A protein surface that sets charged side chains beside oily ones poses a double problem. A partner must cover the nonpolar atoms while compensating any charged group that it deprives of water. The target here, a bacterial CRM domain-containing protein, presented such a surface, a largely helical site with aspartate, glutamate and arginine next to methionine and alanine. The binder was a nanobody of 121 residues.

Target sequence: MTGKERAVFRKQANTLTPIFQIGKGDISDNMVEAVDAALEKRELIKLSVLETAGLSARDAAEMLSAATGSEVIQCIGRKFVLYRKREED

Starting nanobody: QVQLVETGGGLVQPGGSLRLSCTASGFTFDDYGMNWVRQAPGKGLEWLSSISSDGKNTLYADSVKGRFTISRDNAKNTLYLQMNSLQPDDTAVYFCAKYAEEPSGGLGYYWGQGTQVTVSS

Backbone model:
């Protein structure tokens, strides 16, 4: 993804409300499945990492990005945005 | 400069075990989560496992769950993958991967050179 393309998604990300909260349970297999399904439906989603989580927002973003094959568009504070294109490229 | 060097691959019989190591330099190892991925002949990259920066949180792909164990030693700047119950389908080049922060706030990845694992009778 180019820096220009990422800037477009960052603008869209600014208006997103988190649809997943990562807490004490950290990242479970069920959460990975739910995030995968949400990416397939929406392509661009926001998540938050609660202070009760034992996992930093950057670790959570990396782990979910790797597990779902998505890209991290933005990671600021305790929120991050994932993107996965449904098209062939 | 970031360097990742995978070692410990080799030829094993089905049912065998191997322990892979990834030695890291050129960055603060304990600030980053790490990953193992593999590429079988003629196939794309397959994510296998991730571990958080402090080593306390791990994830595994279904294909390796229960057989592979990711771990890290932050004092030695080393990432490990213990592989048990190996089968011919595990034959691949195995890479460790580190995320890279991009100027736009996203993440990319650095990869090592890889280590060959061959499971054959």
């Amino acid at each position: 993804m180019t820096g220009k393309e990422r800037a477009v998604f960052r603008k869209q990300a600014n208006t997103l409300t988190p649809i997943f909260q990562i807490g004490k349970g950290d990242i479970s297999d069920n959460m990975v499945e739910a995030v995968d399904a949400a990416l397939e439906k929406r392509e661009l989603i926001k998540l938050s990492v609660l202070e009760t989580a034992g996992l930093s927002a950057r670790d959570a973003a990396e782990m979910l990005s790797a597990a779902t094959g998505s890209e991290v568009i933005q990671c600021i504070g305790r929120k991050f945005v994932l993107y996965r294109k449904r098209e062939e490229d | 400069q970031v360097q990742l060097v995978e070692t410990g691959g080799g030829l094993v019989q089905p049912g065998g075990s191997l322990r892979l190591s990834c030695t890291a330099s050129g960055f603060t190892f304990d600030d980053y989560g790490m990953n193992w991925v593999r590429q079988a002949p003629g196939k794309g990259l397959e994510w296998l496992s991730s571990i958080s920066s402090d080593g306390k949180n791990t994830l595994y792909a279904d294909s390796v769950k229960g057989r592979f164990t990711i771990s890290r030693d932050n004092a030695k700047n080393t990432l490990y993958l213990q592989m048990n119950s190996l089968q011919p389908d595990d034959t691949a080049v195995y890479f460790c991967a580190k995320y890279a922060e991009e100027p736009s706030g996203g993440l990319g990845y650095y990869w090592g050179q890889g280590t060959q694992v061959t499971v054959s009778s």

Every structure and every effect on binding described here came from computation, not experiment. Residues are numbered sequentially along each chain, rather than by an antibody convention.

In the starting model, the nanobody's Ser53, in CDR2, was hydrogen bonded to target Asp59, and the backbone of Gly33, in CDR1, to target Glu62. Binder Leu59 rested against the target's Ile27, Val32 and Met63. From the framework, Trp47 covered target Ala66 and Ala67, and Lys65 formed a salt bridge with target Asp29. Each mutant was made from the best design so far and compared with it.

On mutation of binder serine 53 to tyrosine, predicted binding suffered severely. The serine had engaged target Asp59 through both its backbone and its hydroxyl, whereas the mutant could not be placed reliably on the target. Tyrosine also bears a hydroxyl, but at the far end of a rigid ring, probably too distant to serve the same purpose.

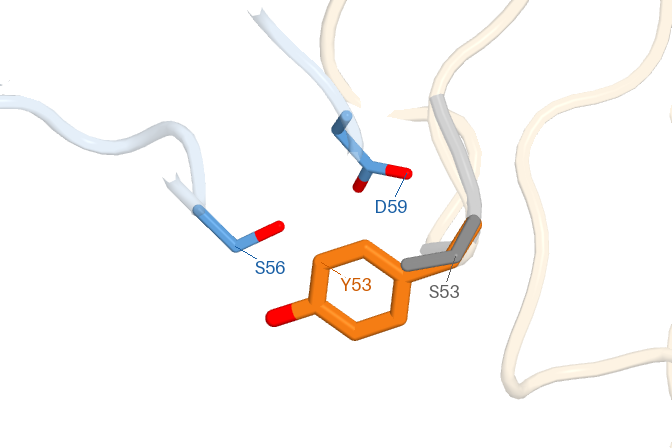
Serine 53 to tyrosine, laid onto the earlier design's pose, with the old side chain in gray, the new one in orange, and target Ser56 and Asp59 in blue. Dashes in these pictures mark polar contacts in a single prediction; only those that persist from model to model count as bonds in the text.

Computed affinity was greatly reduced after the paired mutations of binder serine 53 to tryptophan and glycine 106 to proline. Again no trustworthy complex emerged. Tryptophan removed the hydroxyl that had bonded to target Asp59, while proline may have constrained CDR3 where glycine had grazed target Arg6, Val72 and Ile73. The effects could not be separated, although the preceding mutant suggested that a ring at position 53 was enough to do harm.

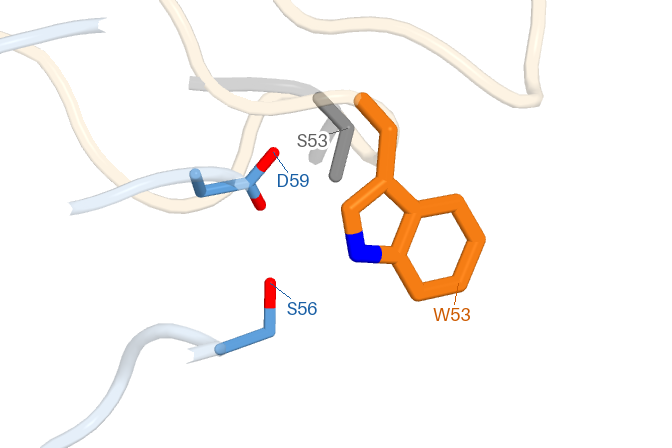
Serine 53 to tryptophan, with target Ser56 and Asp59.

With binder tyrosine 99 changed to lysine and glycine 106 to arginine, the modelled interaction was reinforced, and both mutations were carried forward. The contacts did not explain the gain. Tyr99 had packed against target Glu62, whereas Lys99 only brushed Glu62 and Ser65. Arg106 scarcely reached target Arg6 and Glu71, and binder Gly33 lost its hydrogen bond. Added positive charge may have suited the acidic residues nearby, but neither mutation could be credited alone.

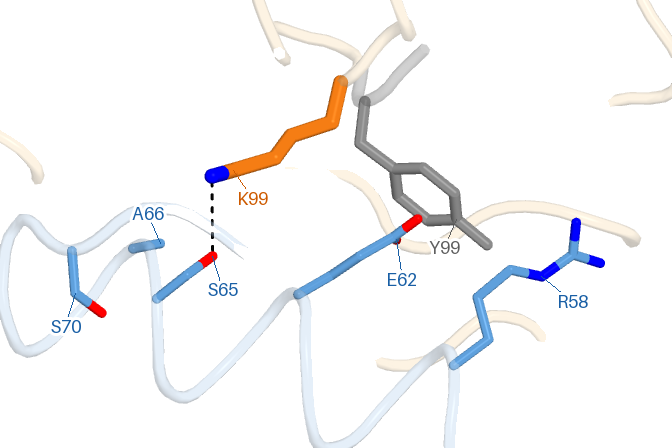
Tyrosine 99 to lysine, with target Arg58, Glu62, Ser65, Ala66 and Ser70.

The predicted outcome of changing binder leucine 59 to valine was a loss of engagement. In the best design so far, leucine reached both Ile27 and Met63 of the target. Valine, one carbon shorter, retained only Met63, and new packing between binder Lys65 and target Asp29 did not make up the difference. The position apparently needed enough length to span the nonpolar patch, and leucine stayed.

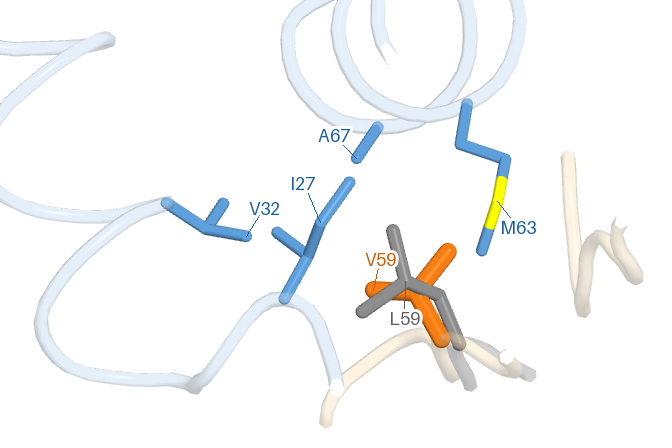
Leucine 59 to valine, with target Ile27, Val32, Met63 and Ala67.

Mutation of binder tyrosine 109 to phenylalanine was a computed gain for binding and was retained. Tyrosine had made only glancing contact with target Ala66, but without its hydroxyl the ring settled against that residue, a natural pairing of nonpolar groups. Binder Gly33 recovered its hydrogen bond to target Glu62, and binder Lys99 gained one to the backbone of target Ser70. A closer fit seemed to outweigh the approach of binder Asp62 to the similarly charged Asp29 of the target.

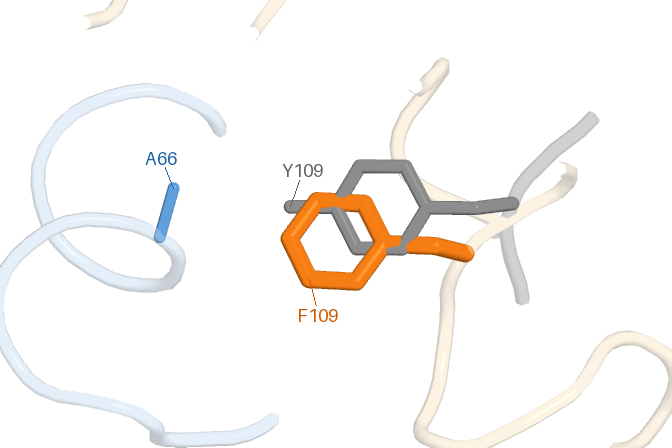
Tyrosine 109 to phenylalanine, with target Ala66.

Changing binder glycine 33 to glutamate was predicted to be a major setback. Glycine had held its backbone within bonding distance of target Glu62, and the mutant had no dependable bound arrangement. A long, negative side chain so near target Glu62 and Asp59 could have caused repulsion, crowding or both.

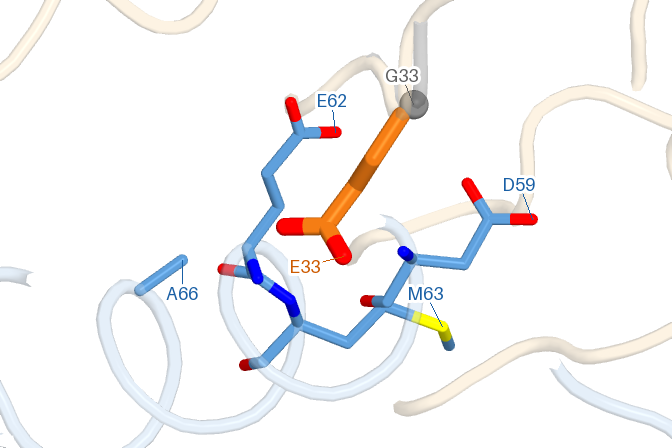
Glycine 33 to glutamate, laid onto the earlier design's pose, with target Asp59, Glu62, Met63 and Ala66.

On mutation of binder glycine 33 to alanine, predicted binding improved. Alanine preserved the backbone hydrogen bond to target Glu62 and added packing against the same residue, although binder Asn57 ceased to lean on target Met63. A methyl group presumably filled a small space without the length or charge of glutamate. Ala33 joined Lys99, Arg106 and Phe109 in the best design so far.

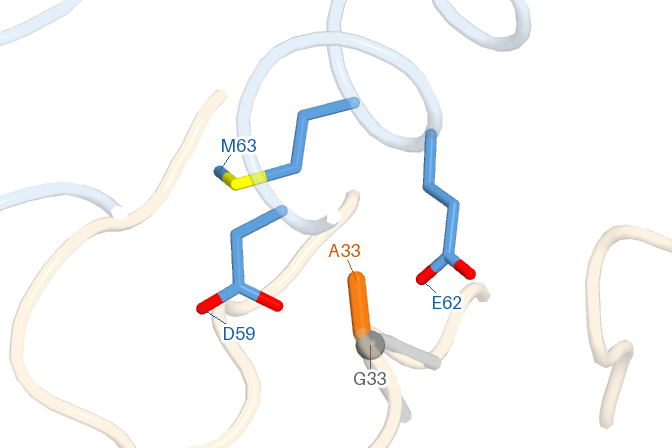
Glycine 33 to alanine, with target Asp59, Glu62 and Met63.

Expected affinity fell sharply after mutation of binder asparagine 35 to histidine and isoleucine 51 to tyrosine. Histidine pressed against target Glu62, Met63 and Ala66, where asparagine had merely skimmed Ala66. Tyr51 lost isoleucine's faint contact with target Met63 and found no lasting replacement. Meanwhile, binder Leu59 lost its packing on Met63, and Lys99 its contacts with target Ser65 and Ser70. Added bulk at either position may thus have displaced more valuable interactions.

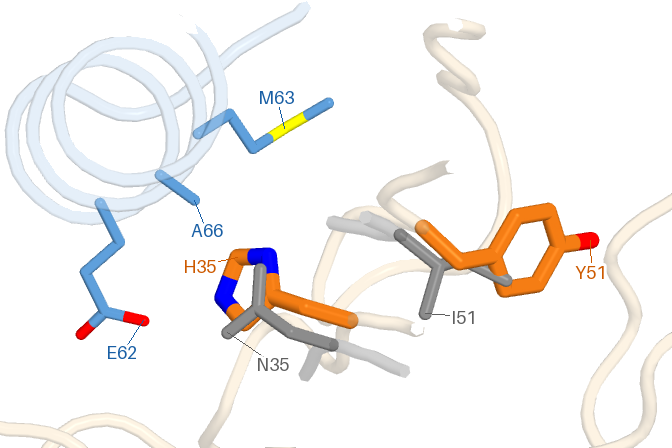
Asparagine 35 to histidine and isoleucine 51 to tyrosine, with target Glu62, Met63 and Ala66.

With binder serine 50 changed to isoleucine and isoleucine 51 to phenylalanine, the modelled interaction was badly undermined. Ile50 reached target Glu62 as well as the Met63 that serine had touched, while Phe51 had no persistent partner on the target. The nanobody shifted. Its Asn57 regained Met63, but Ala33 lost its hydrogen bond to Glu62, and Lys99 let go of target Ser65 and Ser70. An aromatic residue at position 51 was common to this mutant and the previous one, which made it suspect without isolating it as the cause.

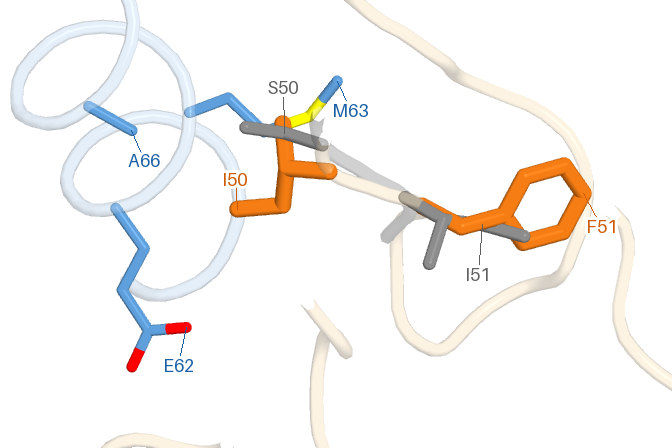
Serine 50 to isoleucine and isoleucine 51 to phenylalanine, with target Glu62, Met63 and Ala66.

The computed outcome of changing binder serine 50 to methionine was a large loss of engagement. Serine already lay against target Met63, and with methionine no convincing complex was obtained. Although the new side chain matched its neighbour chemically, there was probably too little room for it.

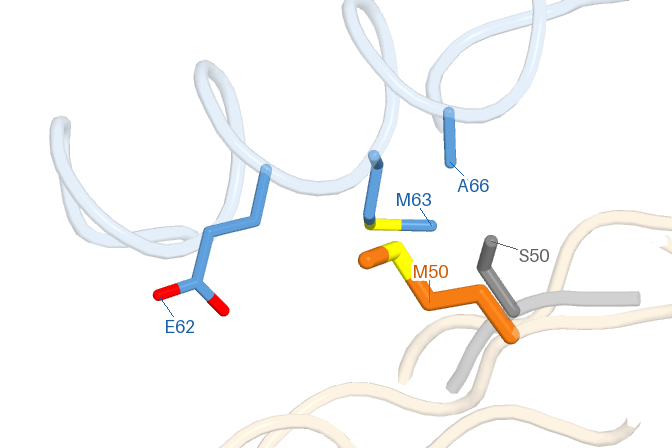
Serine 50 to methionine, with target Glu62, Met63 and Ala66.

Mutation of binder serine 50 to alanine was essentially neutral for predicted binding. Alanine lay against target Met63 as serine had, which implied that the hydroxyl contributed little. Serine remained in the best design so far.

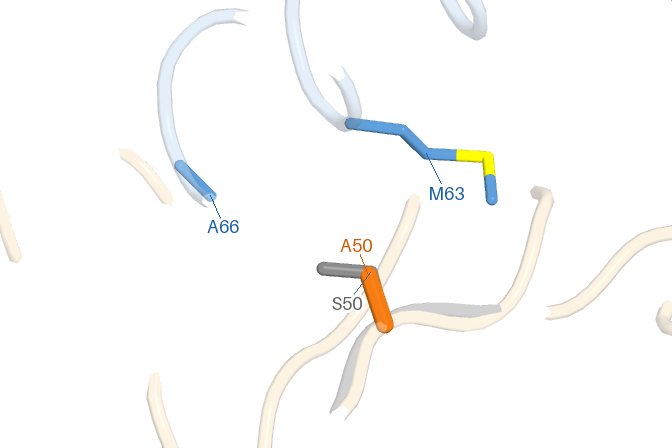
Serine 50 to alanine, with target Met63 and Ala66.

Changing binder threonine 58 to phenylalanine was predicted to make little difference and was not adopted. Both residues made only marginal contact with target Met63. Neighbouring side chains in an extended strand tend to point in opposite directions, so the ring may have faced away from the surface that binder Leu59 covered.

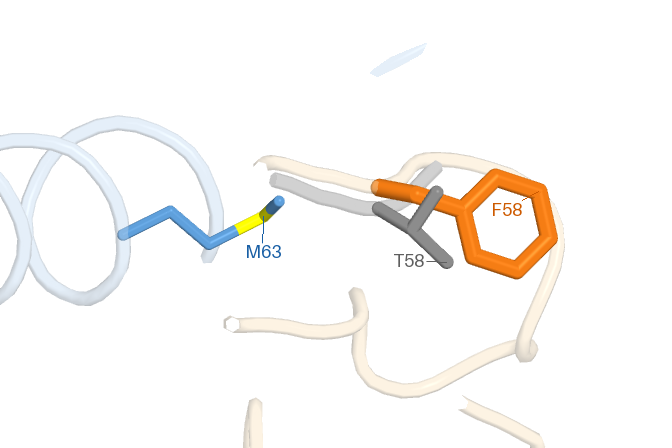
Threonine 58 to phenylalanine, with target Met63.

Modelled affinity was much reduced after mutation of binder tyrosine 32 to glutamate and serine 53 to arginine. Glu32 exchanged tyrosine's packing on target Arg58 for a salt bridge, and binder Asp31 also paired with that arginine. Arg53 kept the backbone hydrogen bond to target Asp59 and replaced the hydroxyl's bond with packing and a salt bridge. Yet each new charge also met its own kind, Glu32 near target Glu62 and Arg53 near target Arg58, and binder Lys99 lost its packing on target Ser65. Where opposite charges lay so close together on the target, repulsion and the cost of shedding water plausibly exceeded the attraction, though neither mutation was tested alone.

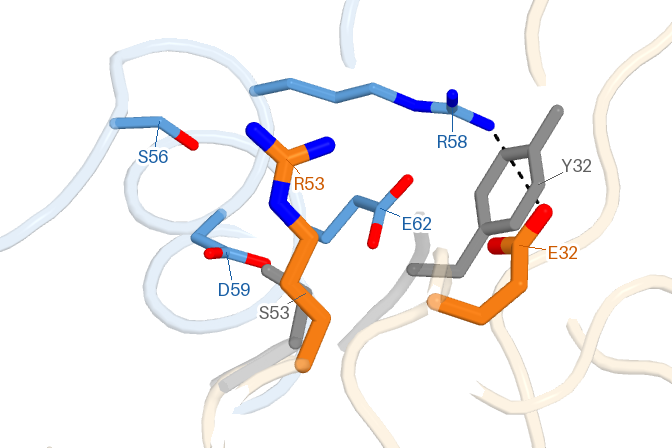
Serine 53 to arginine and tyrosine 32 to glutamate, with target Ser56, Arg58, Asp59 and Glu62.

With binder serine 50 changed to glycine, the computed strength of the interaction was largely undisturbed. Glycine gave up most of the contact with target Met63, but binder Ser52 and Asn57 closed onto that residue, and Asn57 formed a hydrogen bond to the backbone of target Ile27. These neighbours appeared to compensate, leaving no net advantage over serine, which was kept.

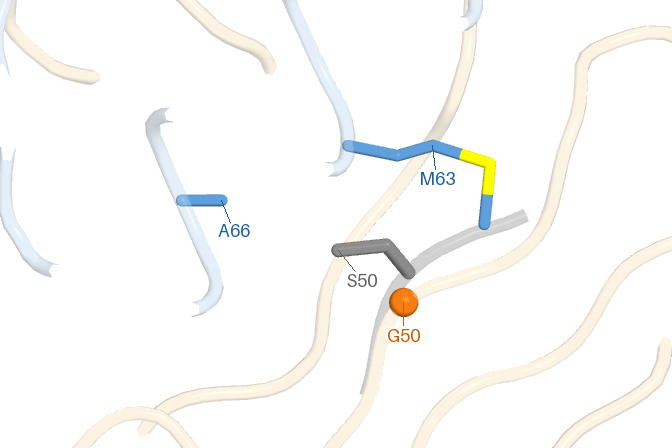
Serine 50 to glycine, with target Met63 and Ala66.

The predicted outcome of mutating binder serine 50 to valine and leucine 107 to serine was no appreciable change, and neither was carried forward. Valine maintained the packing on target Met63, while position 107 made no sustained contact before or after. Binder Asn57 gained packing on Met63 as Lys99 lost it on target Glu62 and Ser65. Position 50 therefore seemed able to accept a small branched side chain.

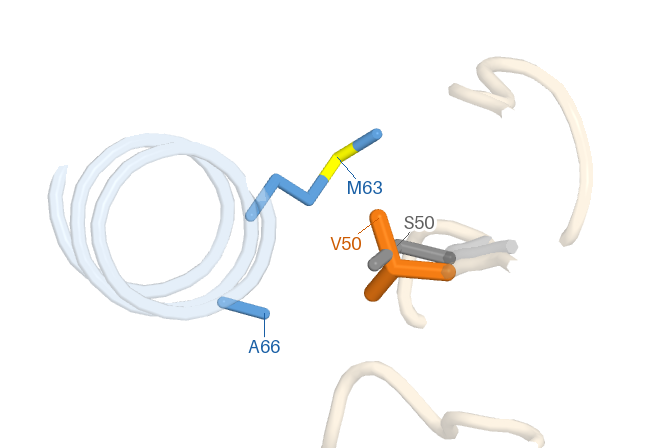
Serine 50 to valine, with target Met63 and Ala66.

Changing binder threonine 58 to isoleucine was computed to be neither a help nor a hindrance, and threonine stayed. Isoleucine, like threonine and phenylalanine, only skirted target Met63, again suggesting a position peripheral to recognition.

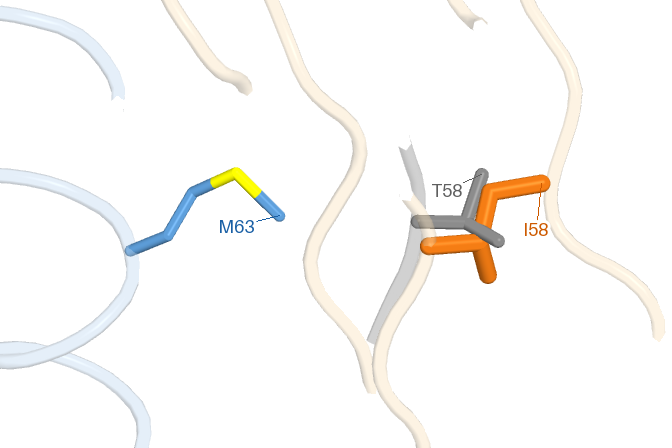
Threonine 58 to isoleucine, with target Met63.

The best design overall combined glycine 33 to alanine, tyrosine 99 to lysine, glycine 106 to arginine and tyrosine 109 to phenylalanine. Its predicted binding was far better than that of the starting nanobody, although the interface was modelled with only moderate confidence.

Final nanobody: QVQLVETGGGLVQPGGSLRLSCTASGFTFDDYAMNWVRQAPGKGLEWLSSISSDGKNTLYADSVKGRFTISRDNAKNTLYLQMNSLQPDDTAVYFCAKKAEEPSGRLGFYWGQGTQVTVSS

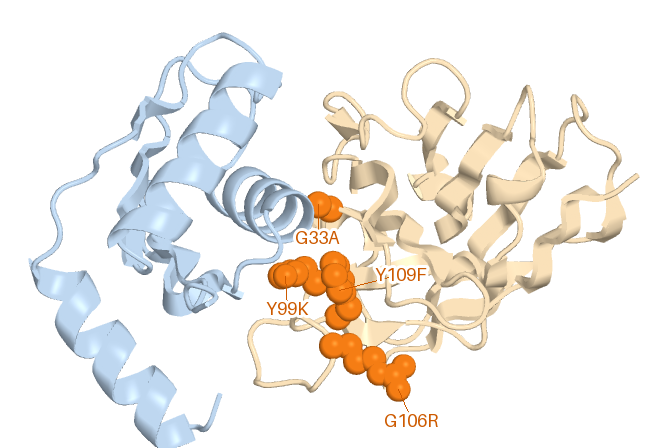
The whole final complex, with the target in pale blue, the nanobody in pale orange, and the side chains that differ from the start as orange spheres.

The predictions favored a binder that met the target's acidic helix with small residues. Serine at position 53 supplied hydrogen bonding to target Asp59, alanine at 33 fitted against target Glu62, and position 50, over target Met63, tolerated residues from glycine to valine in size. Around them, nonpolar side chains covered the oily surface, with Leu59 spanning target Ile27, Val32 and Met63, Phe109 resting on target Ala66, and Trp47, which was never varied, on Ala66 and Ala67. Lysine at 99 and arginine at 106 were favored as a pair, with the lysine ultimately contacting target Glu62, Ser65 and Ser70.

The predictions disfavored a ring at binder position 53, glutamate at 33, methionine at 50 and a shorter side chain at 59. On the less certain evidence of double mutants, they also argued against aromatic residues at 51, and against charges at 32 and 53 that gained a salt bridge only by approaching a like charge.